The target is an Ecp2 effector protein domain-containing protein from Aspergillus.

Target sequence: MVSIKSALVTLALSTTALAGVRCGSSELEAPKDQLQQCIDELHARDQELCTVPAGQLNMGFVHIGTAMITGVHNDGNTEEDTSSWCGHVADAAQEILDQCGGDKDTVSGSNEAYGNGNLSVNLIYRDEDGPDT

Starting minibinder sequence: SMSPEELIEELKKLKQQLEEQGLTIEAKMAQKWIDAVEEAKKNGSPRRLAVKVYIAEQILDVLKKIYARAQQ

Modelled complex:
């Protein structure tokens, strides 16, 4: 009984990689407080489109300090934009922060934007000198 | 995940394949990320390199999908 209940709960929690949220490795992690500020900024832009433009595969949507939220065009259609409302990007980002952050001060991970499986959302450390995209 | 060297070699191979299919924009994207990983490998911290490798792996995966579709 205990092992069956524990296995079911553990399997549900341990299958986060299959549910869209994937937690990143420690060297990719950014400060949780700065990522929360990024999420809050995207929520303030709730009805703006967060777009990965045609001809690009990666876009930095927002960065604060050493934290960044990016989007990746999953299906590789370089002839069309892929977009989600920035509020939906923020919701996907919040799931990563909540599920991958735990008690740590830093977090990284990826998820799919709500309503658009072609747009992957990443929480990641900001490269100090490189392109955001 | 891939080492930076393995990733660069895969991107170079894919860039050539994309060029052979006339996918010039996509080949330039491959070259952009080759350059970014090479720069981080030469000049960056281990953390900067890890970030560049992570992003470039995402780009490699997407460019492989594009190439596969073009062969259909």
């Amino acid at each position: 009984m205990v092992s069956i209940k524990s296995a079911l709960v553990t399997l549900a929690l341990s299958t986060t990689a299959l549910a869209g949220v994937r937690c990143g490795s420690s060297e990719l992690e950014a400060p949780k407080d700065q990522l929360q500020q990024c999420i809050d900024e995207l929520h303030a832009r709730d009805q703006e489109l967060c777009t990965v433009p045609a001809g690009q595969l990666n876009m930095g949507f927002v960065h604060i300090g050493t934290a960044m939220i990016t989007g990746v065009h999953n299906d590789g259609n370089t002839e069309e934009d892929t977009s989600s409302w920035c509020g939906h990007v923020a919701d996907a980002a919040q799931e990563i922060l909540d599920q991958c952050g735990g008690d740590k001060d830093t977090v990284s991970g990826s998820n799919e934007a709500y309503g658009n499986g072609n747009l992957s959302v990443n929480l990641i450390y900001r490269d100090e000198d490189g392109p955001d995209t | 995940s891939m080492s930076p060297e393995e990733l660069i070699e895969e991107l170079k191979k894919l860039k050539q394949q994309l060029e052979e299919q006339g996918l010039t924009i996509e080949a330039k994207m491959a070259q952009k990320w080759i350059d970014a990983v090479e720069e981080a490998k030469k000049n960056g911290s281990p953390r900067r390199l890890a970030v560049k490798v992570y992003i470039a792996e995402q780009i490699l995966d997407v460019l492989k999908k594009i190439y596969a579709r073009a062969q259909q």

All structures here are computer models, and every effect on binding is predicted from them rather than measured.

For the L63A+R69M variant, binding is predicted to be far worse than for the starting design, our first incumbent. Both positions lie on the binder's third helix, where L63 rests against target L57 and R69 hydrogen bonds to the backbone of target D75. Alanine gives up hydrophobic surface, methionine cannot make that bond, and the variant has no reliable modelled pose. Either change could be responsible, and neither is kept.

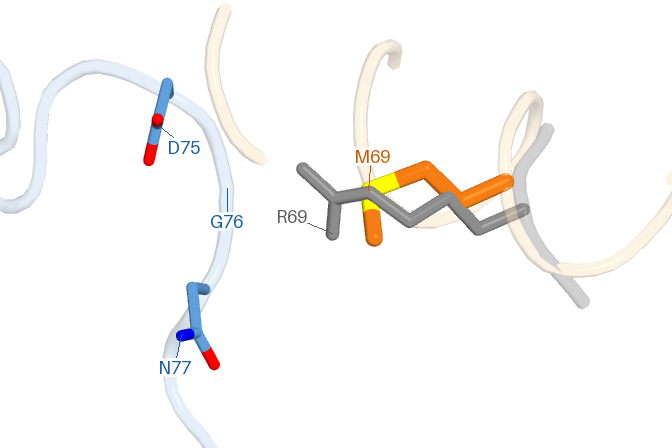
The R69M change beside target D75, G76 and N77, with the old side chain in gray, the new one in orange and target residues in blue. Throughout, dashed lines are the polar contacts of just the one model drawn; the text counts only contacts that most of the models share.

Swapped into the incumbent, the V62W change severely impairs predicted binding. Binder V62, also on helix 3, fits against target L57 and N74. With tryptophan there, no convincing complex emerges, which suggests that the site lacks room for so large a ring. Valine stays.

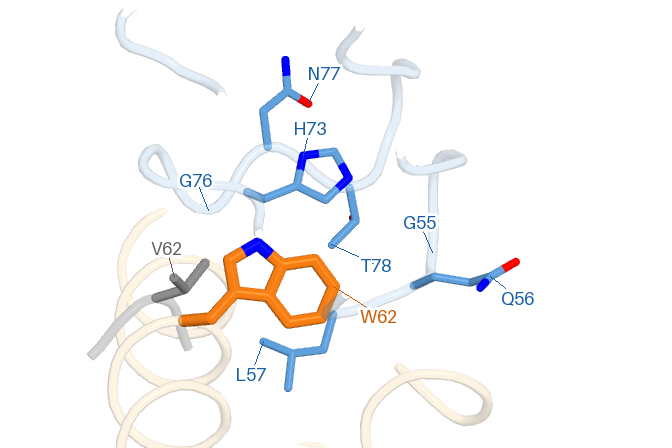
V62W with target G55 to L57, H73 and G76 to T78.

The computed effect of R48E is neutral. Binder R48, early in helix 3, lies against target D127 and forms a salt bridge with it. Glutamate puts a like charge near that aspartate, yet no penalty appears. An exposed ion pair on a loop may contribute little, since water competes for both charges. The incumbent stands.

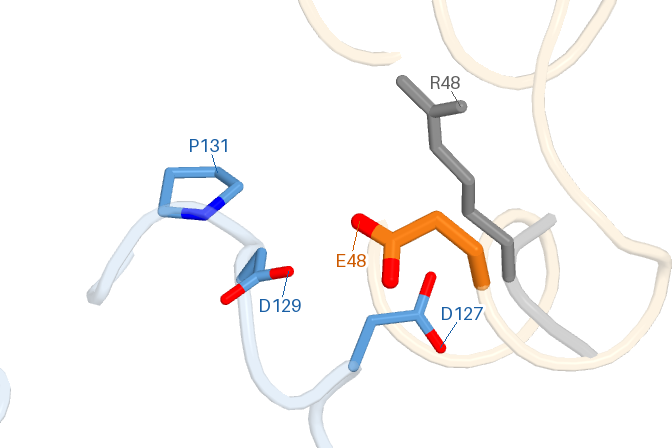
R48E with target D127, D129 and P131.

The R47W variant is expected to bind far less strongly. On helix 3, binder R47 hydrogen bonds to the backbone of target E27 and E29 while lying against Y125. Tryptophan has neither its flexible reach nor its charged tip, both plausibly useful here, and the variant finds no dependable pose. It is discarded.

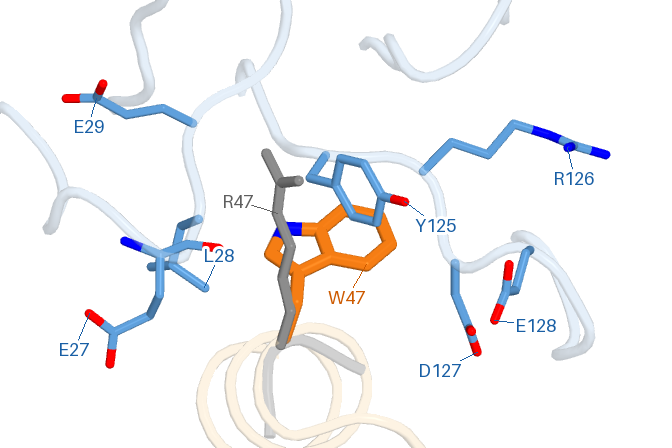
R47W laid onto the earlier design's pose, with target E27 to E29 and Y125 to E128.

For K52E+V62R, the interface is predicted to be far weaker, and its arrangement is uncertain. In the incumbent, binder K52 on helix 3 only grazes target P131, whereas V62 sits against target L57 and N74. A bulky arginine at 62 could crowd the site as tryptophan may have done, but the charge reversal at 52 could also matter. Neither change goes forward.

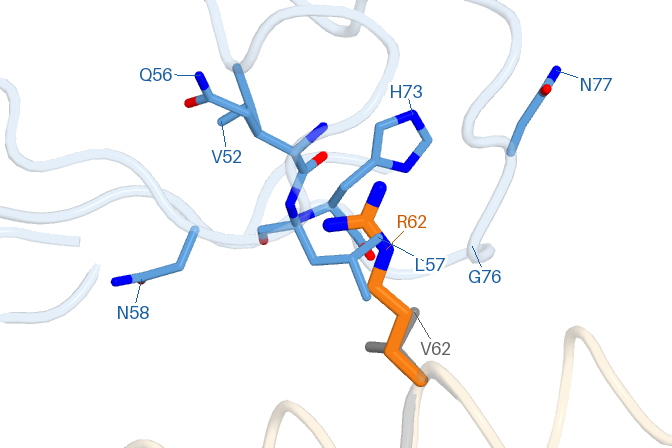
V62R laid onto the earlier design's pose, with target V52, Q56 to N58, H73, G76 and N77.

Placed in the incumbent, R47M sharply reduces predicted binding and leaves no trustworthy pose. Methionine is long and flexible and could in principle lie along target Y125, but it cannot donate arginine's hydrogen bonds to the backbone of target E27 and E29. Taken with R47W, this points to a need for a charged, hydrogen-bonding tip. Arginine remains.

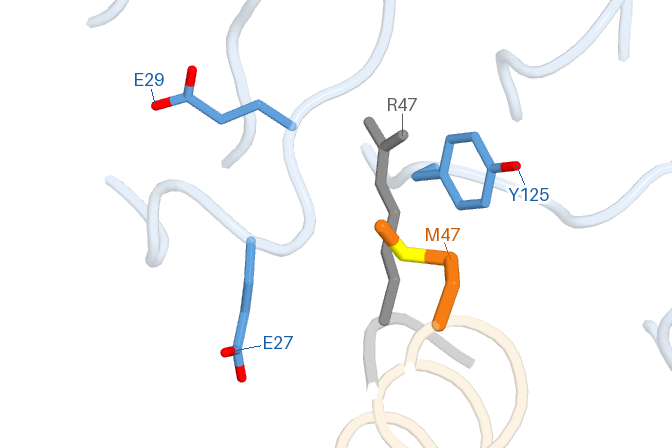
R47M with target E27, E29 and Y125.

The effect of I66A is strongly favorable for predicted binding. Late in helix 3, both the old and the new side chain touch target G76. Elsewhere, binder V62 gains contact with target H73, and binder K65 with target D75. There are apparent costs too: binder R69 loses its bond to the D75 backbone, and binder E26 stops packing on target T78 and approaches the like charge of target E79.

These contacts do not readily explain so large a gain. Isoleucine branches close to its backbone, so removing it may let the helix settle against the target loop, and alanine also favors helical structure. I66A becomes the incumbent.

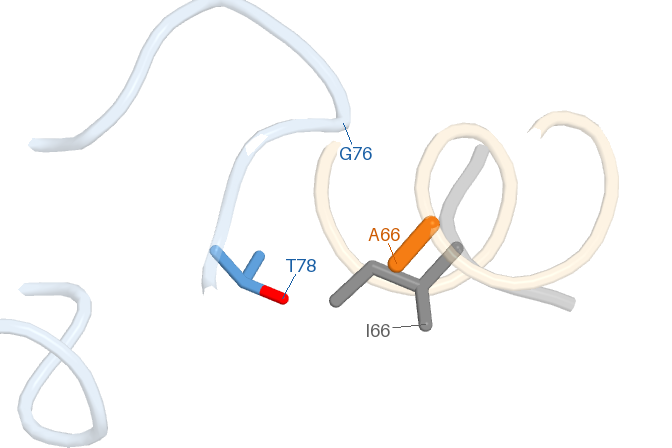
I66A with target G76 and T78.

The E26N+M29E variant is expected to bind more strongly. Both changes are on the binder's second helix. Asparagine at 26 preserves the hydrogen bond to target T78 while removing the negative charge near target E79. Glutamate at 29 still lies against target Q56 and L57, though it loses methionine's contact with target G55. Relief of repulsion is a reasonable explanation, but the two contributions cannot be separated. Both changes join I66A in the new incumbent.

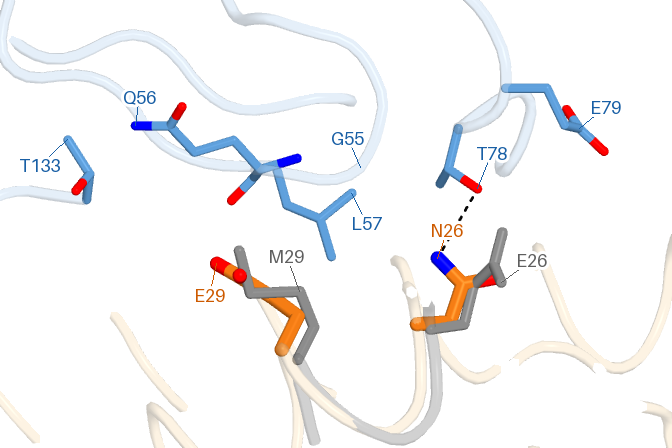
E26N+M29E with target G55 to L57, T78, E79 and T133.

For the V62A variant, the interface is predicted to bind better. Valine in the current incumbent touches target L57 and H73, while alanine touches target N74. Helix 2 also engages further: binder I25 meets target T78, binder N26 bonds to the backbone of target G76, and binder E29 bonds to the backbone of target L57. Meanwhile binder R48 loses a salt bridge to target E128, and binder R69 loses its contact with target N77 and its salt bridge to target E79.

A smaller residue at 62 seems to allow closer seating, consistent with the poor showing of the variants carrying large residues there. V62A is carried forward.

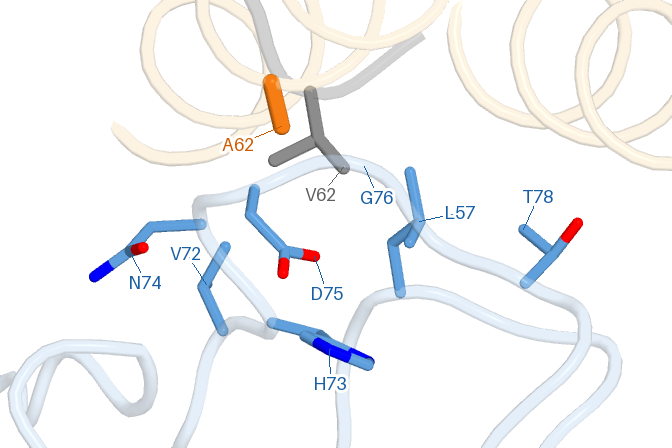
V62A with target L57, V72 to G76 and T78.

Swapped into the incumbent, K52F leaves predicted binding essentially unaltered. Binder K52 now hydrogen bonds to T133, the last residue of the target chain shown. Phenylalanine trades that bond for packing against target P131 and T133. The two interactions may be of similar value, or this tail may matter little. Lysine is retained.

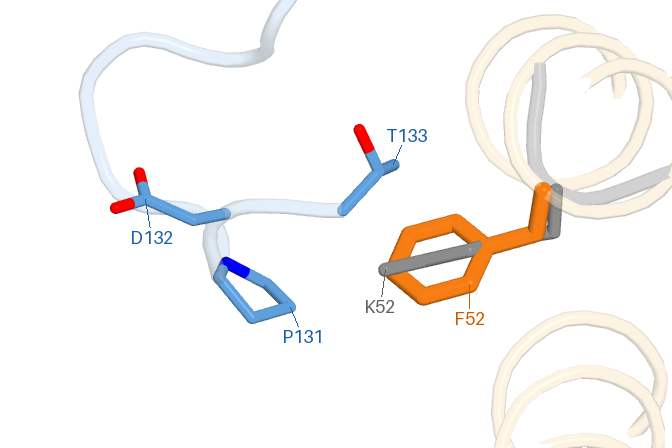
K52F with target P131, D132 and T133.

The modelled effect of I55F is neutral. Midway along helix 3, binder I55 lies on target N122 and I124. Phenylalanine keeps I124, leaves N122 and reaches target M68, T70 and T133, while binder K52 gains a bond to the T133 backbone. There is evidently room for a ring, but touching more of the target does not necessarily improve a design. The change is not adopted.

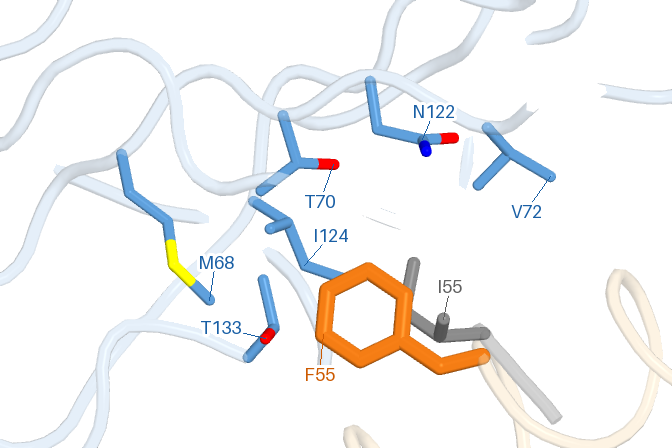
I55F with target M68, T70, V72, N122, I124 and T133.

The K65R variant is expected to bind about as strongly as the incumbent. At this helix 3 position, lysine and arginine both hydrogen bond to the backbone of target N74 and lie against target D75. Each offers a long stem with a positive end, which appears to be sufficient. Lysine stays.

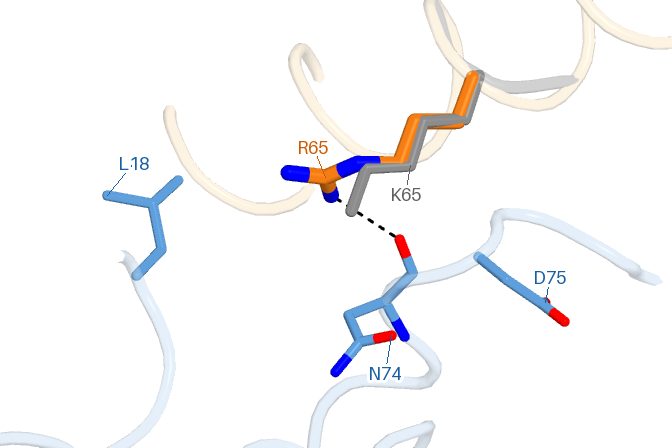
K65R with target L18, N74 and D75.

For R47K, the predicted interface binds much as before. Arginine in the incumbent bonds to the backbone of target E27 and rests on target Y125. Lysine packs on both and bonds to the backbone of target E29 instead. Compare tryptophan and methionine, tried in the starting design: the residues that suit this position share a positive, hydrogen-donating tip, a likely match for backbone oxygens in an acidic region. With no gain, R47 remains.

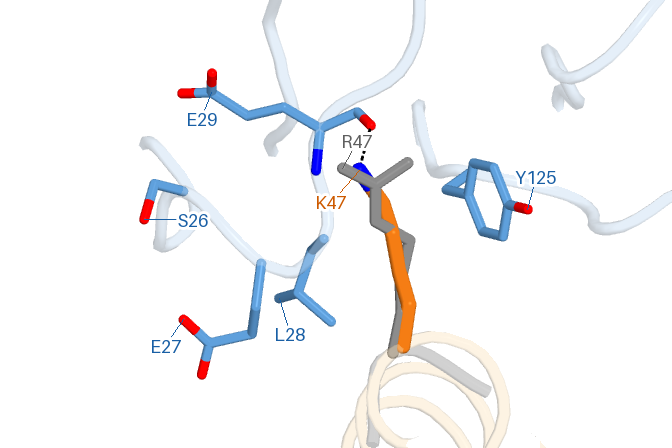
R47K with target S26 to E29 and Y125.

Introduced together, K32I+Y54F make little difference to predicted binding. Binder K32, on helix 2, hydrogen bonds to target N58 and touches target T133, whereas isoleucine makes no lasting contact. On helix 3, phenylalanine at 54 keeps tyrosine's packing on target L28, N122 and I124 but lacks the hydroxyl that bonds to N122. Binder E29 also loses its bond to the target L57 backbone. These bonds appear dispensable here, although offsetting effects cannot be excluded. The incumbent is unchanged.

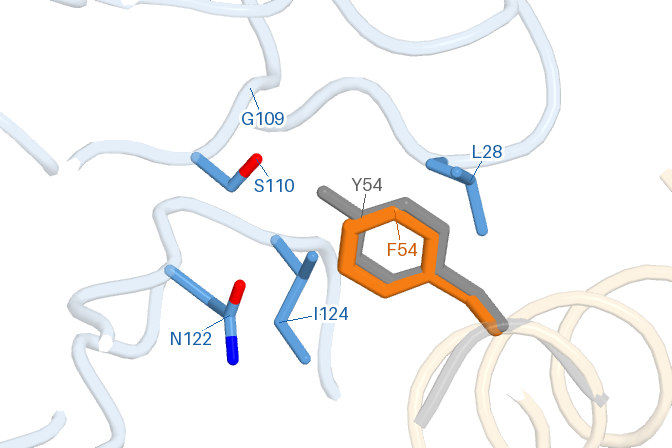
Y54F with target L28, G109, S110, N122 and I124.

The effect of K52Q is computed to be neutral. Glutamine reproduces lysine's hydrogen bond to target T133 without carrying a charge. Since phenylalanine is also tolerated, binder position 52 seems to require neither the positive charge nor the bond. Glutamine is not kept.

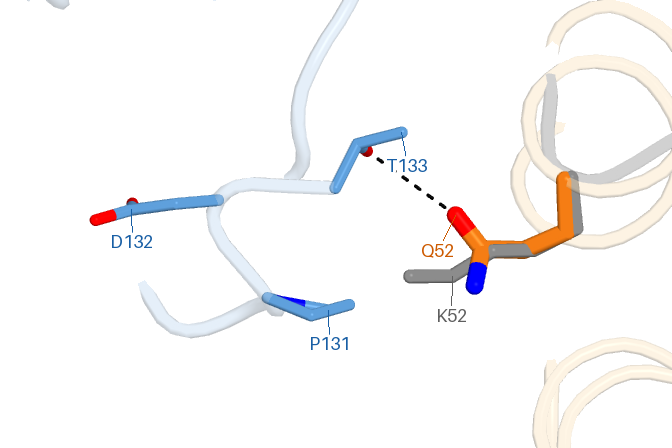
K52Q with target P131, D132 and T133.

The A66M variant is expected to bind as strongly as the incumbent. Methionine touches target G76 just as alanine does. This refines the lesson of I66A, since methionine is about as large as isoleucine. The earlier drawback may have been branching near the backbone rather than volume, though the surrounding design has also changed since then. Alanine stays.

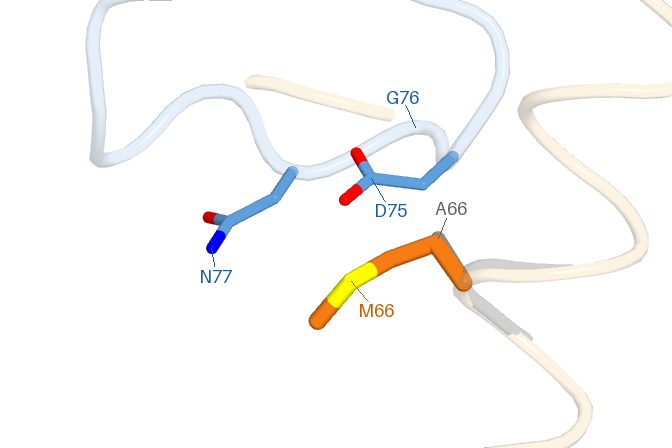
A66M with target D75, G76 and N77.

For A62S, the interface is predicted to bind no differently. Serine maintains alanine's contact with target N74 and adds hydrogen bonds to the backbone of target H73 and G76. Those bonds may only repay the cost of taking a hydroxyl out of water. Small size looks like the main requirement at binder position 62, and alanine is retained.

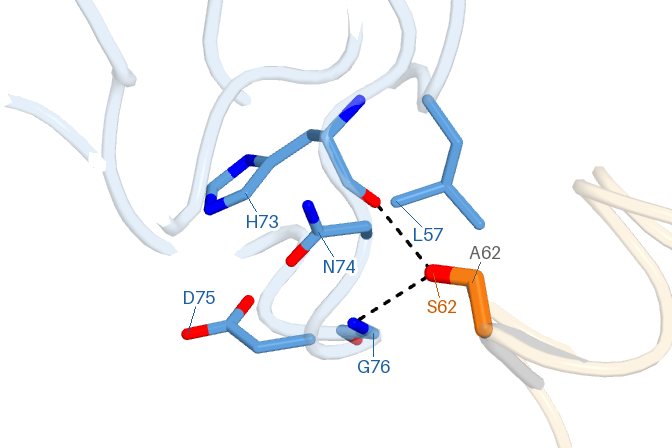
A62S with target L57 and H73 to G76.

Swapped into the incumbent, E29D impairs predicted binding. Binder E29 lies against target Q56 and L57 and bonds to the L57 backbone. Aspartate, shorter by one methylene, keeps only the packing on L57. The bonds from binder N26 to target T78 and from binder K32 to target N58 also disappear. The charge is the same, so reach is the likely issue, as both glutamate and the original methionine extend to Q56. The wider loosening of helix 2 may matter more than any single bond, given that K32I+Y54F loses some of the same bonds at no evident cost. Glutamate stays.

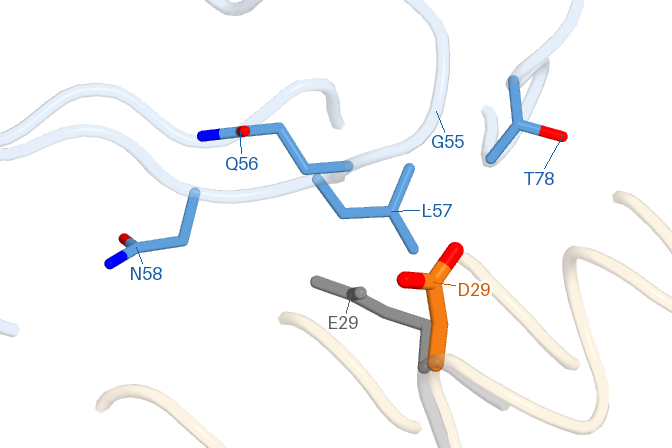
E29D with target G55 to N58 and T78.

The best design overall is E26N+M29E+V62A+I66A. It has a confidently modelled interface and is predicted to bind far better than the starting design.

Final minibinder sequence: SMSPEELIEELKKLKQQLEEQGLTINAKEAQKWIDAVEEAKKNGSPRRLAVKVYIAEQILDALKKAYARAQQ

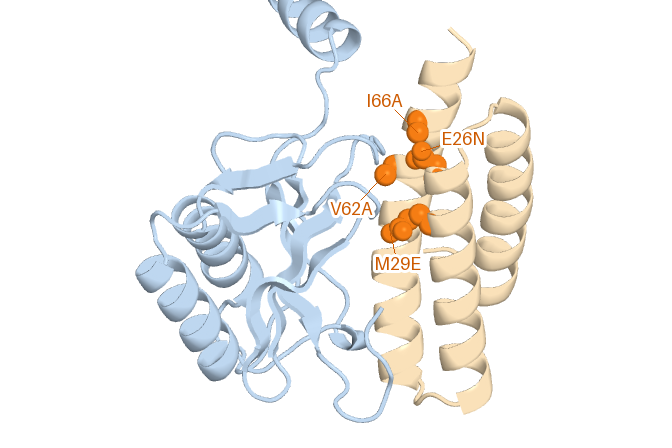
The whole final complex, with the target in pale blue, the binder in pale orange and side chains that differ from the start as orange spheres.

What the predictions favor is a binder whose third helix lies close along the target, supported by the second. Binder V51, Y54 and I55 cover the patch around target L28, N122, I124 and Y125, with room for an aromatic ring at 55, while binder I59 and L63 meet target L57. These positions appear suited to nonpolar packing, although most are not tested individually. Position 47 needs a long positive side chain, arginine or lysine, to reach the target backbone around E27 to E29. Hydrophobic replacements there are best avoided.

Against the target's H73 to T78 stretch, the predictions favor alanine or serine at binder position 62, alanine or methionine rather than isoleucine at 66, and lysine or arginine at 65. Bulk at 62 should be avoided, as should giving up L63 and R69 together. On helix 2, the favored pairing is a neutral hydrogen-bonding residue at 26, near target T78 and E79, with a glutamate at 29 that reaches target Q56 and L57, where aspartate falls short. Binder positions 48 and 52, facing the target's tail, are more permissive, and the changes made there alone bring no predicted gain.